# Mutating a minibinder against a periplasmic/secreted protein from Gammaproteobacteria

Target sequence: MKTKLVALLVCSMTFVALADTKAVKTVTVSGSAIMQAKPDAVRLTMQIQQSSEKVSDAKQKVDEQVAALTKALRKLGVKDDQLNNAPLRIQQDYQHDPERKLPQRYQVSRDIVVSLNDLSLYSTVLQQAADLGVTQMNQAEFLVSGSDELYQKALQQAFTHAKTKASLLAQANGLKLGSAQKINEQGYAPAPVMKMTRAMSDSAEVSFGQTDIRAEVSVEFEMNSH

Starting binder sequence: MEFIKLSDRRYLARYRRDGRNRVLEAEVAPFKGLKAKEYNKQLVMVSHPDDPRKPPPLFFYPADSDIREIALESVRKVIS

Predicted complex (target, then binder):
């Protein structure tokens, strides 16, 4: 009787001790913060496209238009390291003729990626693009200079927010907040938001709203006895 | 694709992609190049297909273009 009771108690004590040594009391919370800023830079893609029965004729015109565009951008202060020319693209443009009585045509295009570090140039660049035969502008990304520094501040505030919540929960449970055991950073930042108005289509001014630079963390804190 | 006139210079496109119904809006505005004294282009703005809060793709056309035709052409380029 005593030997079986002692063996059962030792197993029970061993199981409890193993659970206690592995079971740290923790609280998991999320925290978030937003830093607001106005965009001050933009990266955008301009496309120049020509169609012809001869690839060489379309290519020559595209090359001339790219050269004229590059020269105009350089006069605005755009440097060579702010310009990237994509390779020439050639596509057949015949497949939409059901009667196939027309000569084969070719579409030749080149994309130019432009980084503007001065957003005040944006409207002038649009007007230059229109004059110089740019067919479309897409993949525009409005940027905040110093966004990395603002994101670092947002991360610090997000952690402080999480810590404040975790401290409140620890106190409500009669415990003291300990150190962070796990920190998970949400690697998502919202894209800049731009509002474009009808007045911008024929004027030099573009109105930009503020963008949110958001940080979000999930933090697991220890909770300790006083 | 369903292409619906909202006004003289605004159009709605409804289309299906990846089993989902999608909607784009196109707006056409007269536009002046830097050296022009008067409107010499049409600018088409198409809502961004992934997120309408993102900057819209822009397209330039001759000033004498058919408004419906260039809106439709621009939408087709965005969808493709």
């Amino acid at each position: 009787m005593k030997t079986k009771l002692v063996a059962l108690l030792v197993c029970s004590m061993t199981f409890v001790a193993l659970a206690d040594t592995k079971a740290v009391k923790t609280v998991t919370v999320s925290g978030s913060a937003i830093m607001q800023a106005k965009p001050d830079a933009v990266r955008l893609t301009m496309q120049i496209q020509q169609s012809s029965e001869k690839v060489s004729d379309a290519k020559q015109k595209v090359d001339e238009q790219v050269a004229a565009l590059t020269k105009a951008l350089r006069k605005l202060g755009v440097k060579d390291d702010q310009l990237n020319n994509a390779p020439l693209r050639i596509q057949q443009d015949y497949q939409h003729d059901p009667e196939r009585k027309l000569p084969q045509r070719y579409q030749v295009s080149r994309d130019i990626v432009v980084s503007l570090n001065d957003l005040s140039l944006y409207s002038t660049v649009l007007q230059q693009a229109a004059d110089l035969g740019v067919t479309q502008m897409n993949q525009a990304e409005f940027l905040v200079s110093g966004s990395d520094e603002l994101y670092q501040k947002a991360l610090q505030q997000a952690f402080t927010h999480a810590k404040t919540k975790a401290s409140l929960l620890a106190q409500a449970n009669g415990l003291k907040l300990g150190s962070a055991q796990k920190i998970n950073e949400q690697g998502y930042a919202p894209a800049p938001v731009m509002k474009m108005t009808r007045a911008m289509s024929d004027s030099a001014e573009v109105s930009f709203g503020q963008t949110d630079i958001r940080a979000e963390v999930s933090v697991e804190f220890e909770m300790n006895s006083h | 694709m369903e292409f619906i006139k909202l006004s003289d210079r605004r159009y709605l496109a409804r289309y299906r992609r990846d089993g989902r119904n999608r909607v784009l809006e196109a707006e056409v505005a007269p536009f002046k190049g830097l050296k022009a004294k008067e409107y010499n282009k049409q600018l088409v703005m198409v809502s961004h297909p992934d997120d309408p809060r993102k900057p819209p793709p822009l397209f330039f056309y001759p000033a004498d273009s058919d408004i419906r035709e260039i809106a439709l052409e621009s939408v087709r380029k965005v969808i493709s």

All structures and binding outcomes here are computed predictions, not measurements.

## E27D

The E27D mutant is predicted to bind far more loosely than the starting design. Binder E27, on strand 3, forms a salt bridge with target R198. Aspartate keeps the charge but is one methylene shorter, which may leave it out of reach. The mutant has no reliable pose in which to check this.

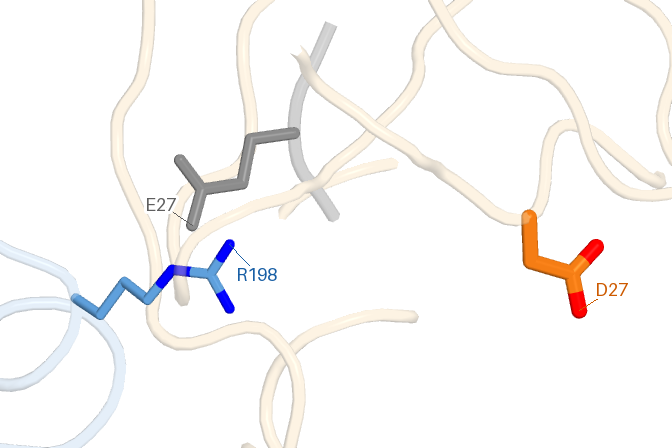
E27D laid onto the earlier pose beside target R198, with the old side chain gray, the new one orange and target residues blue. Dashes in these pictures mark polar contacts in a single prediction; the text follows the consensus of the predictions, so the two can differ.

## E27R

The complex bearing E27R is likely tighter than the starting one. The salt bridge disappears, and the arginine only grazes target M196. The binder shifts, however: its P30 gains a backbone hydrogen bond with target A204, and its Y39 and L43 meet target S203 and M196. These gains plausibly outweigh the lost bridge, so that loss alone may not explain E27D. This mutant becomes the running best.

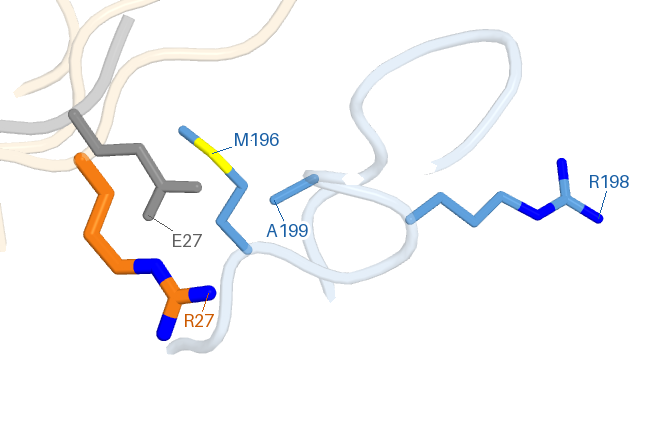
E27R with target M196, R198 and A199.

## F60Y

For F60Y, predicted binding is sharply down. Binder F60, on strand 5, rests against target L126, A130, V134 and M137 while its backbone pairs with T135. The mutant docks differently, with the tyrosine just brushing target Q152 and L155. The nonpolar patch probably accommodates the added hydroxyl poorly.

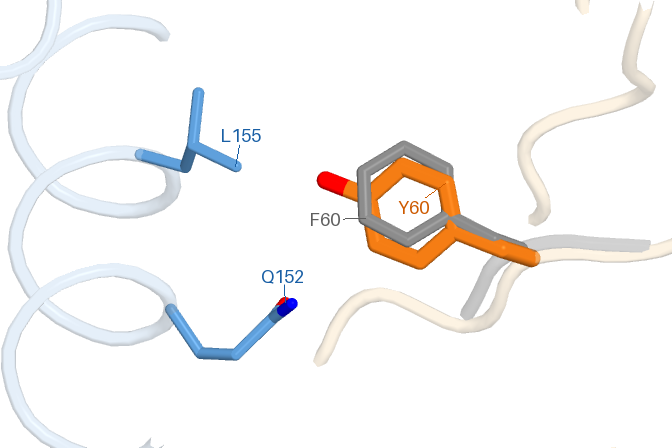
F60Y with target Q152 and L155, the old binder laid onto the new pose.

## M45I and L58I

In silico, M45I with L58I should greatly lower affinity. Binder M45, on strand 4, lies against target K195 and M196. Binder L58, on strand 5, touches target M194 and V206 and pairs with the M137 backbone. Isoleucine branches nearer the backbone and may fit these sites badly, but no dependable pose emerges, and neither mutation can be singled out.

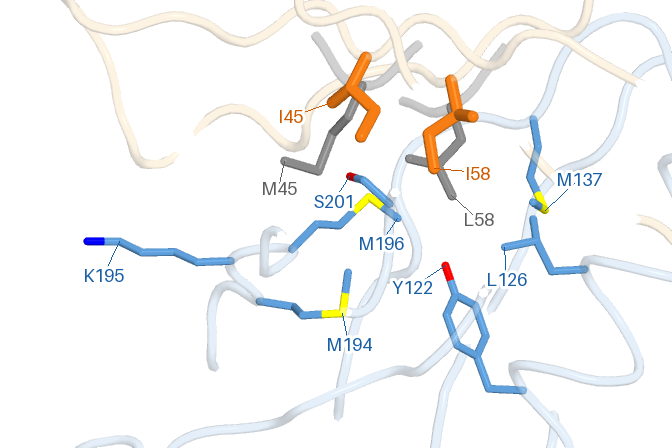
M45I and L58I with target residues including M137, M194, K195 and M196.

## A29L, P52L, P56R and F60Y

The mutant combining A29L, P52L, P56R and F60Y is predicted to perform far worse than the running best. Binder A29 sits against target M196 and A204, while loop prolines P52 and P56 graze target V193 and contact M194, respectively. The mutant cannot be placed with confidence. F60Y is damaging alone, so little can be learned about the other three.

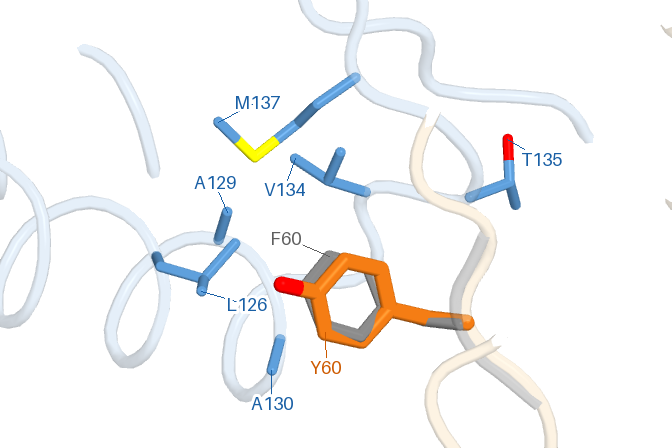
F60Y laid onto the earlier pose with target residues including L126, A130, V134 and M137.

## F59G

Introduced into the running best, F59G is expected to impair binding severely. Binder F59 lies against target Q136, whereas glycine scarcely reaches T135 and Q136. Its binder neighbours L58 and F60 also lose contact with target V206 and L126, respectively. Glycine removes packing surface and may also loosen strand 5.

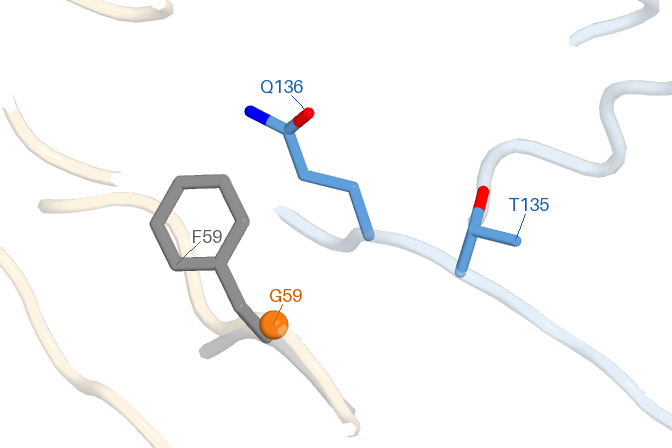
F59G with target T135 and Q136.

## R27L, K35I, A36D and P56R

With R27L, K35I, A36D and P56R, the binder is predicted to hold the target much more loosely. Binder K35 hydrogen-bonds through its backbone to target D131, which A36 also grazes, so an aspartate at 36 could bring repulsion. The light touch of binder R27 on target M196 and the packing of P56 on M194 are also at stake. With no credible pose, the cause stays unresolved.

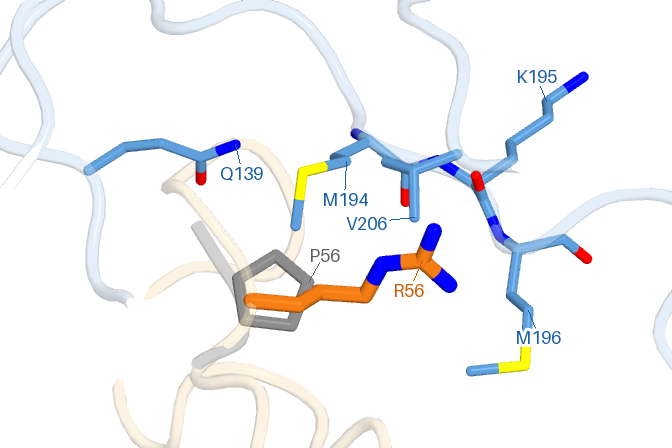
P56R laid onto the earlier pose with target residues including Q139, M194 and M196.

## M45I and R53Q

The complex bearing M45I and R53Q is likely far looser than with the running best, and its arrangement is uncertain. Binder R53, in a loop, only skims target A189 and A191, whereas M45 packs against target K195 and M196. Both mutants containing M45I fare badly, which casts suspicion on it without isolating it.

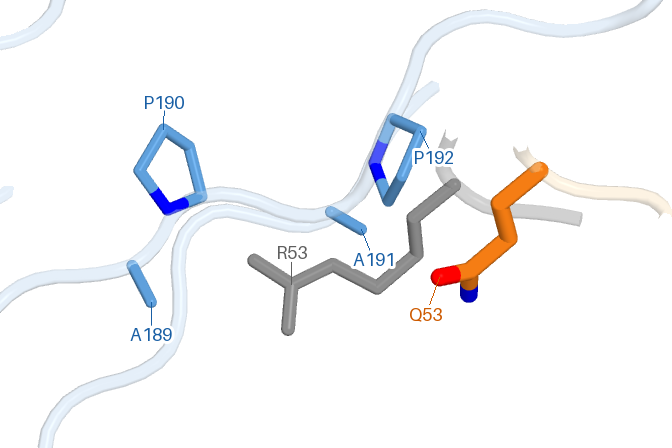
R53Q with target A189, P190, A191 and P192.

## Y39P and P57N

For Y39P with P57N, predicted binding is up. Binder Y39 gives up hydrogen bonds to the backbone of target D202 and S203, and the proline keeps only packing against S203. In another binder loop, N57 hydrogen-bonds to target N138, which P57 hardly reached. The new bond or a stiffer loop at 39 could be responsible. Both mutations enter the running best.

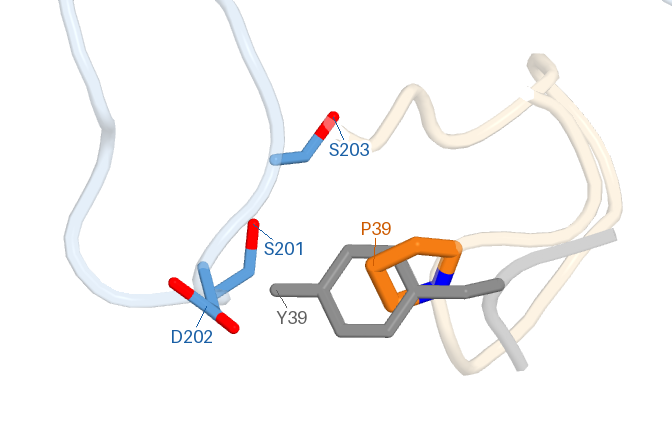
Y39P with target S201, D202 and S203.

## R27Q, P56G, L58F and F60M

In silico, R27Q, P56G, L58F and F60M together should lower affinity substantially. Besides altering the marginal position 27, they change three binder residues that contact target M194, M137 and the patch around L126. Glycine adds flexibility, phenylalanine adds bulk and methionine replaces a flat ring. Any could disturb the fit, but no trustworthy pose shows how.

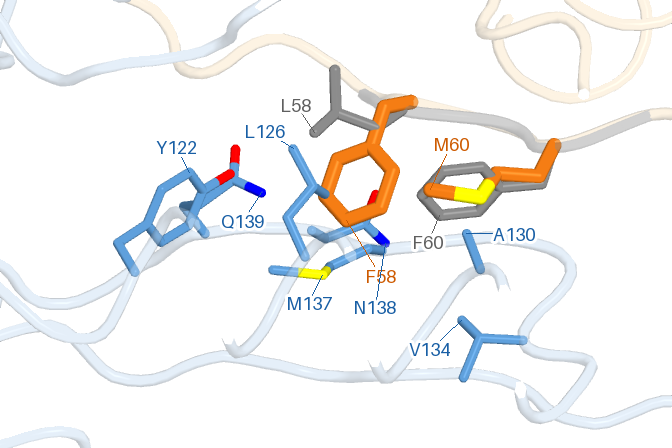
L58F and F60M laid onto the earlier pose with target residues including L126, A130, V134 and M137.

## P56M

The P56M mutant is predicted to perform far worse than the running best. Binder P56 rests on target M194, but methionine only brushes Q139. The pose shifts, separating binder A29 from target M196 and breaking the backbone bond between binder P30 and target A204. Proline probably holds this loop in a shape that another hydrophobic residue does not maintain.

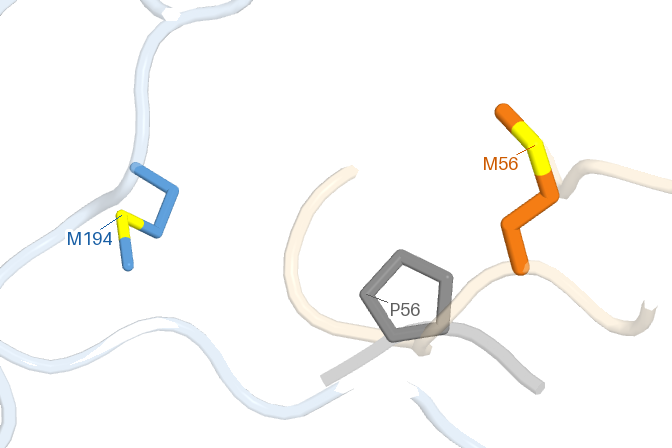
P56M with target M194.

## L34W

Swapping in L34W leaves predicted binding about the same. Binder L34, in a loop, lies against target Q127 and Q128, and its backbone bonds to D131. Tryptophan keeps these contacts, reaches target T124 and adds a backbone bond with Q127. The site apparently has room for bulk, but the extra contacts bring no clear gain, and leucine stays.

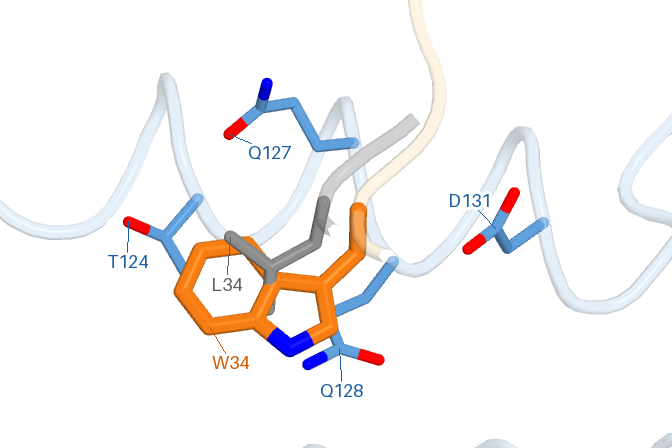
L34W with target T124, Q127, Q128 and D131.

## R27K, F31L, P55V and N57P

With R27K, F31L, P55V and N57P, the binder is predicted to bind more tightly. Binder K27 still grazes target M196, and V55 keeps the proline's contacts with target Q139 and F142. On strand 3, binder L31 retains target L126 and A130 but lets go of Q127 and A204. Restoring P57 removes the bond to target N138, which thus appears dispensable.

Binder A29 gains contact with target R198 and A204, and P30 with R198. A smaller residue at 31 may let the strand settle closer, although no single mutation can be credited. All four enter the running best.

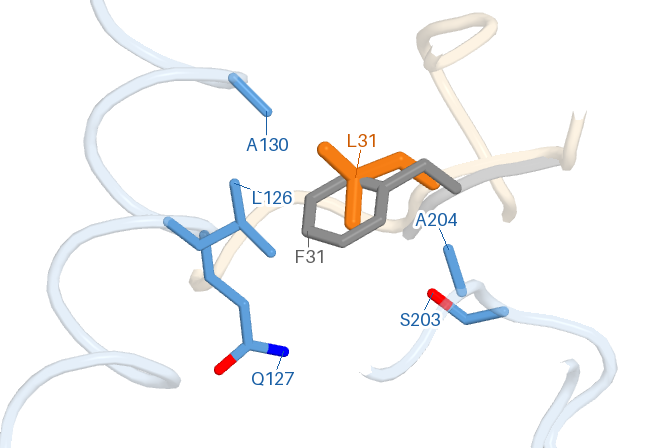
F31L with target L126, Q127, A130, S203 and A204.

## A36S

The complex bearing A36S is likely about as tight as with the running best. Alanine and serine at this binder loop position both make only glancing contact with target D131. The hydroxyl seems to find no partner on the target, and alanine is retained.

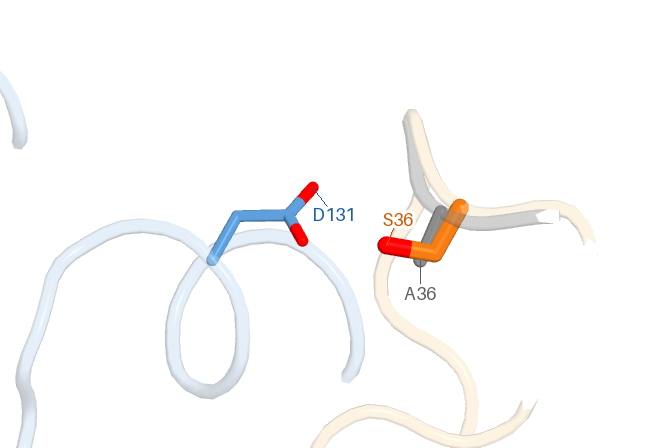
A36S with target D131.

## M45F and R53E

For M45F with R53E, predicted binding falls steeply. Binder M45 packs against target M194 and M196, whereas phenylalanine meets M200 instead. Binder E53 loses the arginine's faint contact with target P190 and A191, and A29 parts from target M196 and R198. A rigid ring may fit worse than flexible methionine, though the charge reversal could also contribute.

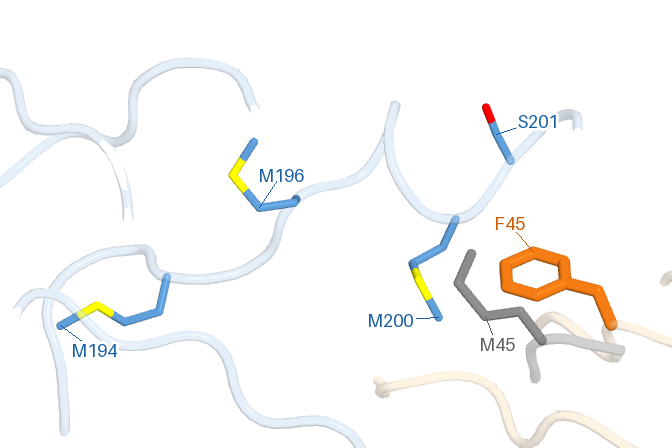
M45F with target M194, M196, M200 and S201.

## G33R and L58W

In silico, G33R with L58W should lower affinity considerably. In the binder loop, R33 forms a salt bridge with target D131, which glycine merely grazed. Binder W58 keeps the backbone bond to target M137 but trades M194 for L126 and M196. The pose shifts, and binder A29 loses target M196 and R198. The large ring may wedge the partners out of position, or the loop may need its glycine.

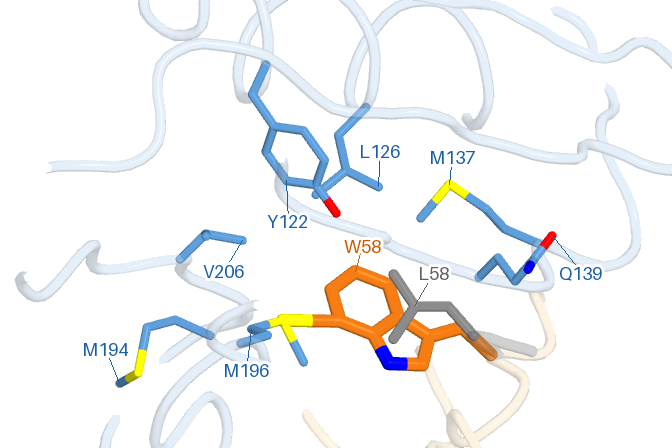
L58W with target residues including L126, M137, M194 and M196.

## The resulting design

The overall best is the mutant obtained with R27K, F31L, P55V and N57P. It differs from the start by E27K, F31L, Y39P and P55V, has a confidently modelled interface and is predicted to bind far better.

Final binder sequence: MEFIKLSDRRYLARYRRDGRNRVLEAKVAPLKGLKAKEPNKQLVMVSHPDDPRKVPPLFFYPADSDIREIALESVRKVIS

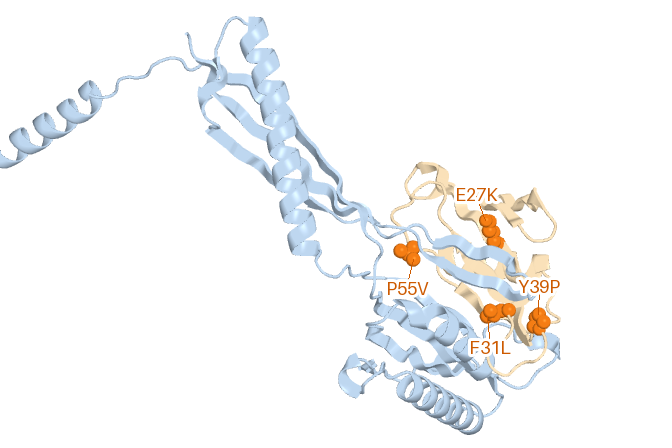
The final complex, with the target pale blue, the binder pale orange and side chains that differ from the start as orange spheres.

## What this target wants from a binder

The predictions favor a binder strand that pairs with the backbone of target T135 and M137, through binder positions 60 and 58. They favor phenylalanine at 60 against the nonpolar L126, A130 and V134 patch, phenylalanine at 59 against target Q136, and proline at 56 against target M194. Leucine at 58 and methionine at 45 also seem worth keeping beside the target's methionines, although their replacements appear only in combinations.

On strand 3, the best model places binder A29 against target M196, R198 and A204, pairs P30 with the A204 backbone, and sets L31 against L126 and A130. Position 27 accepts a long, positive side chain and needs no salt bridge. The binder loop from 32 to 35 holds target Q127 and D131 largely through backbone bonds, with room for tryptophan at 34 and serine at 36.

The predictions disfavor aspartate at 27, methionine at 56, glycine at 59 and tyrosine at 60. More tentatively, they argue against isoleucine or aromatic rings at 45 and 58, and against new contacts that come at the cost of the existing fit.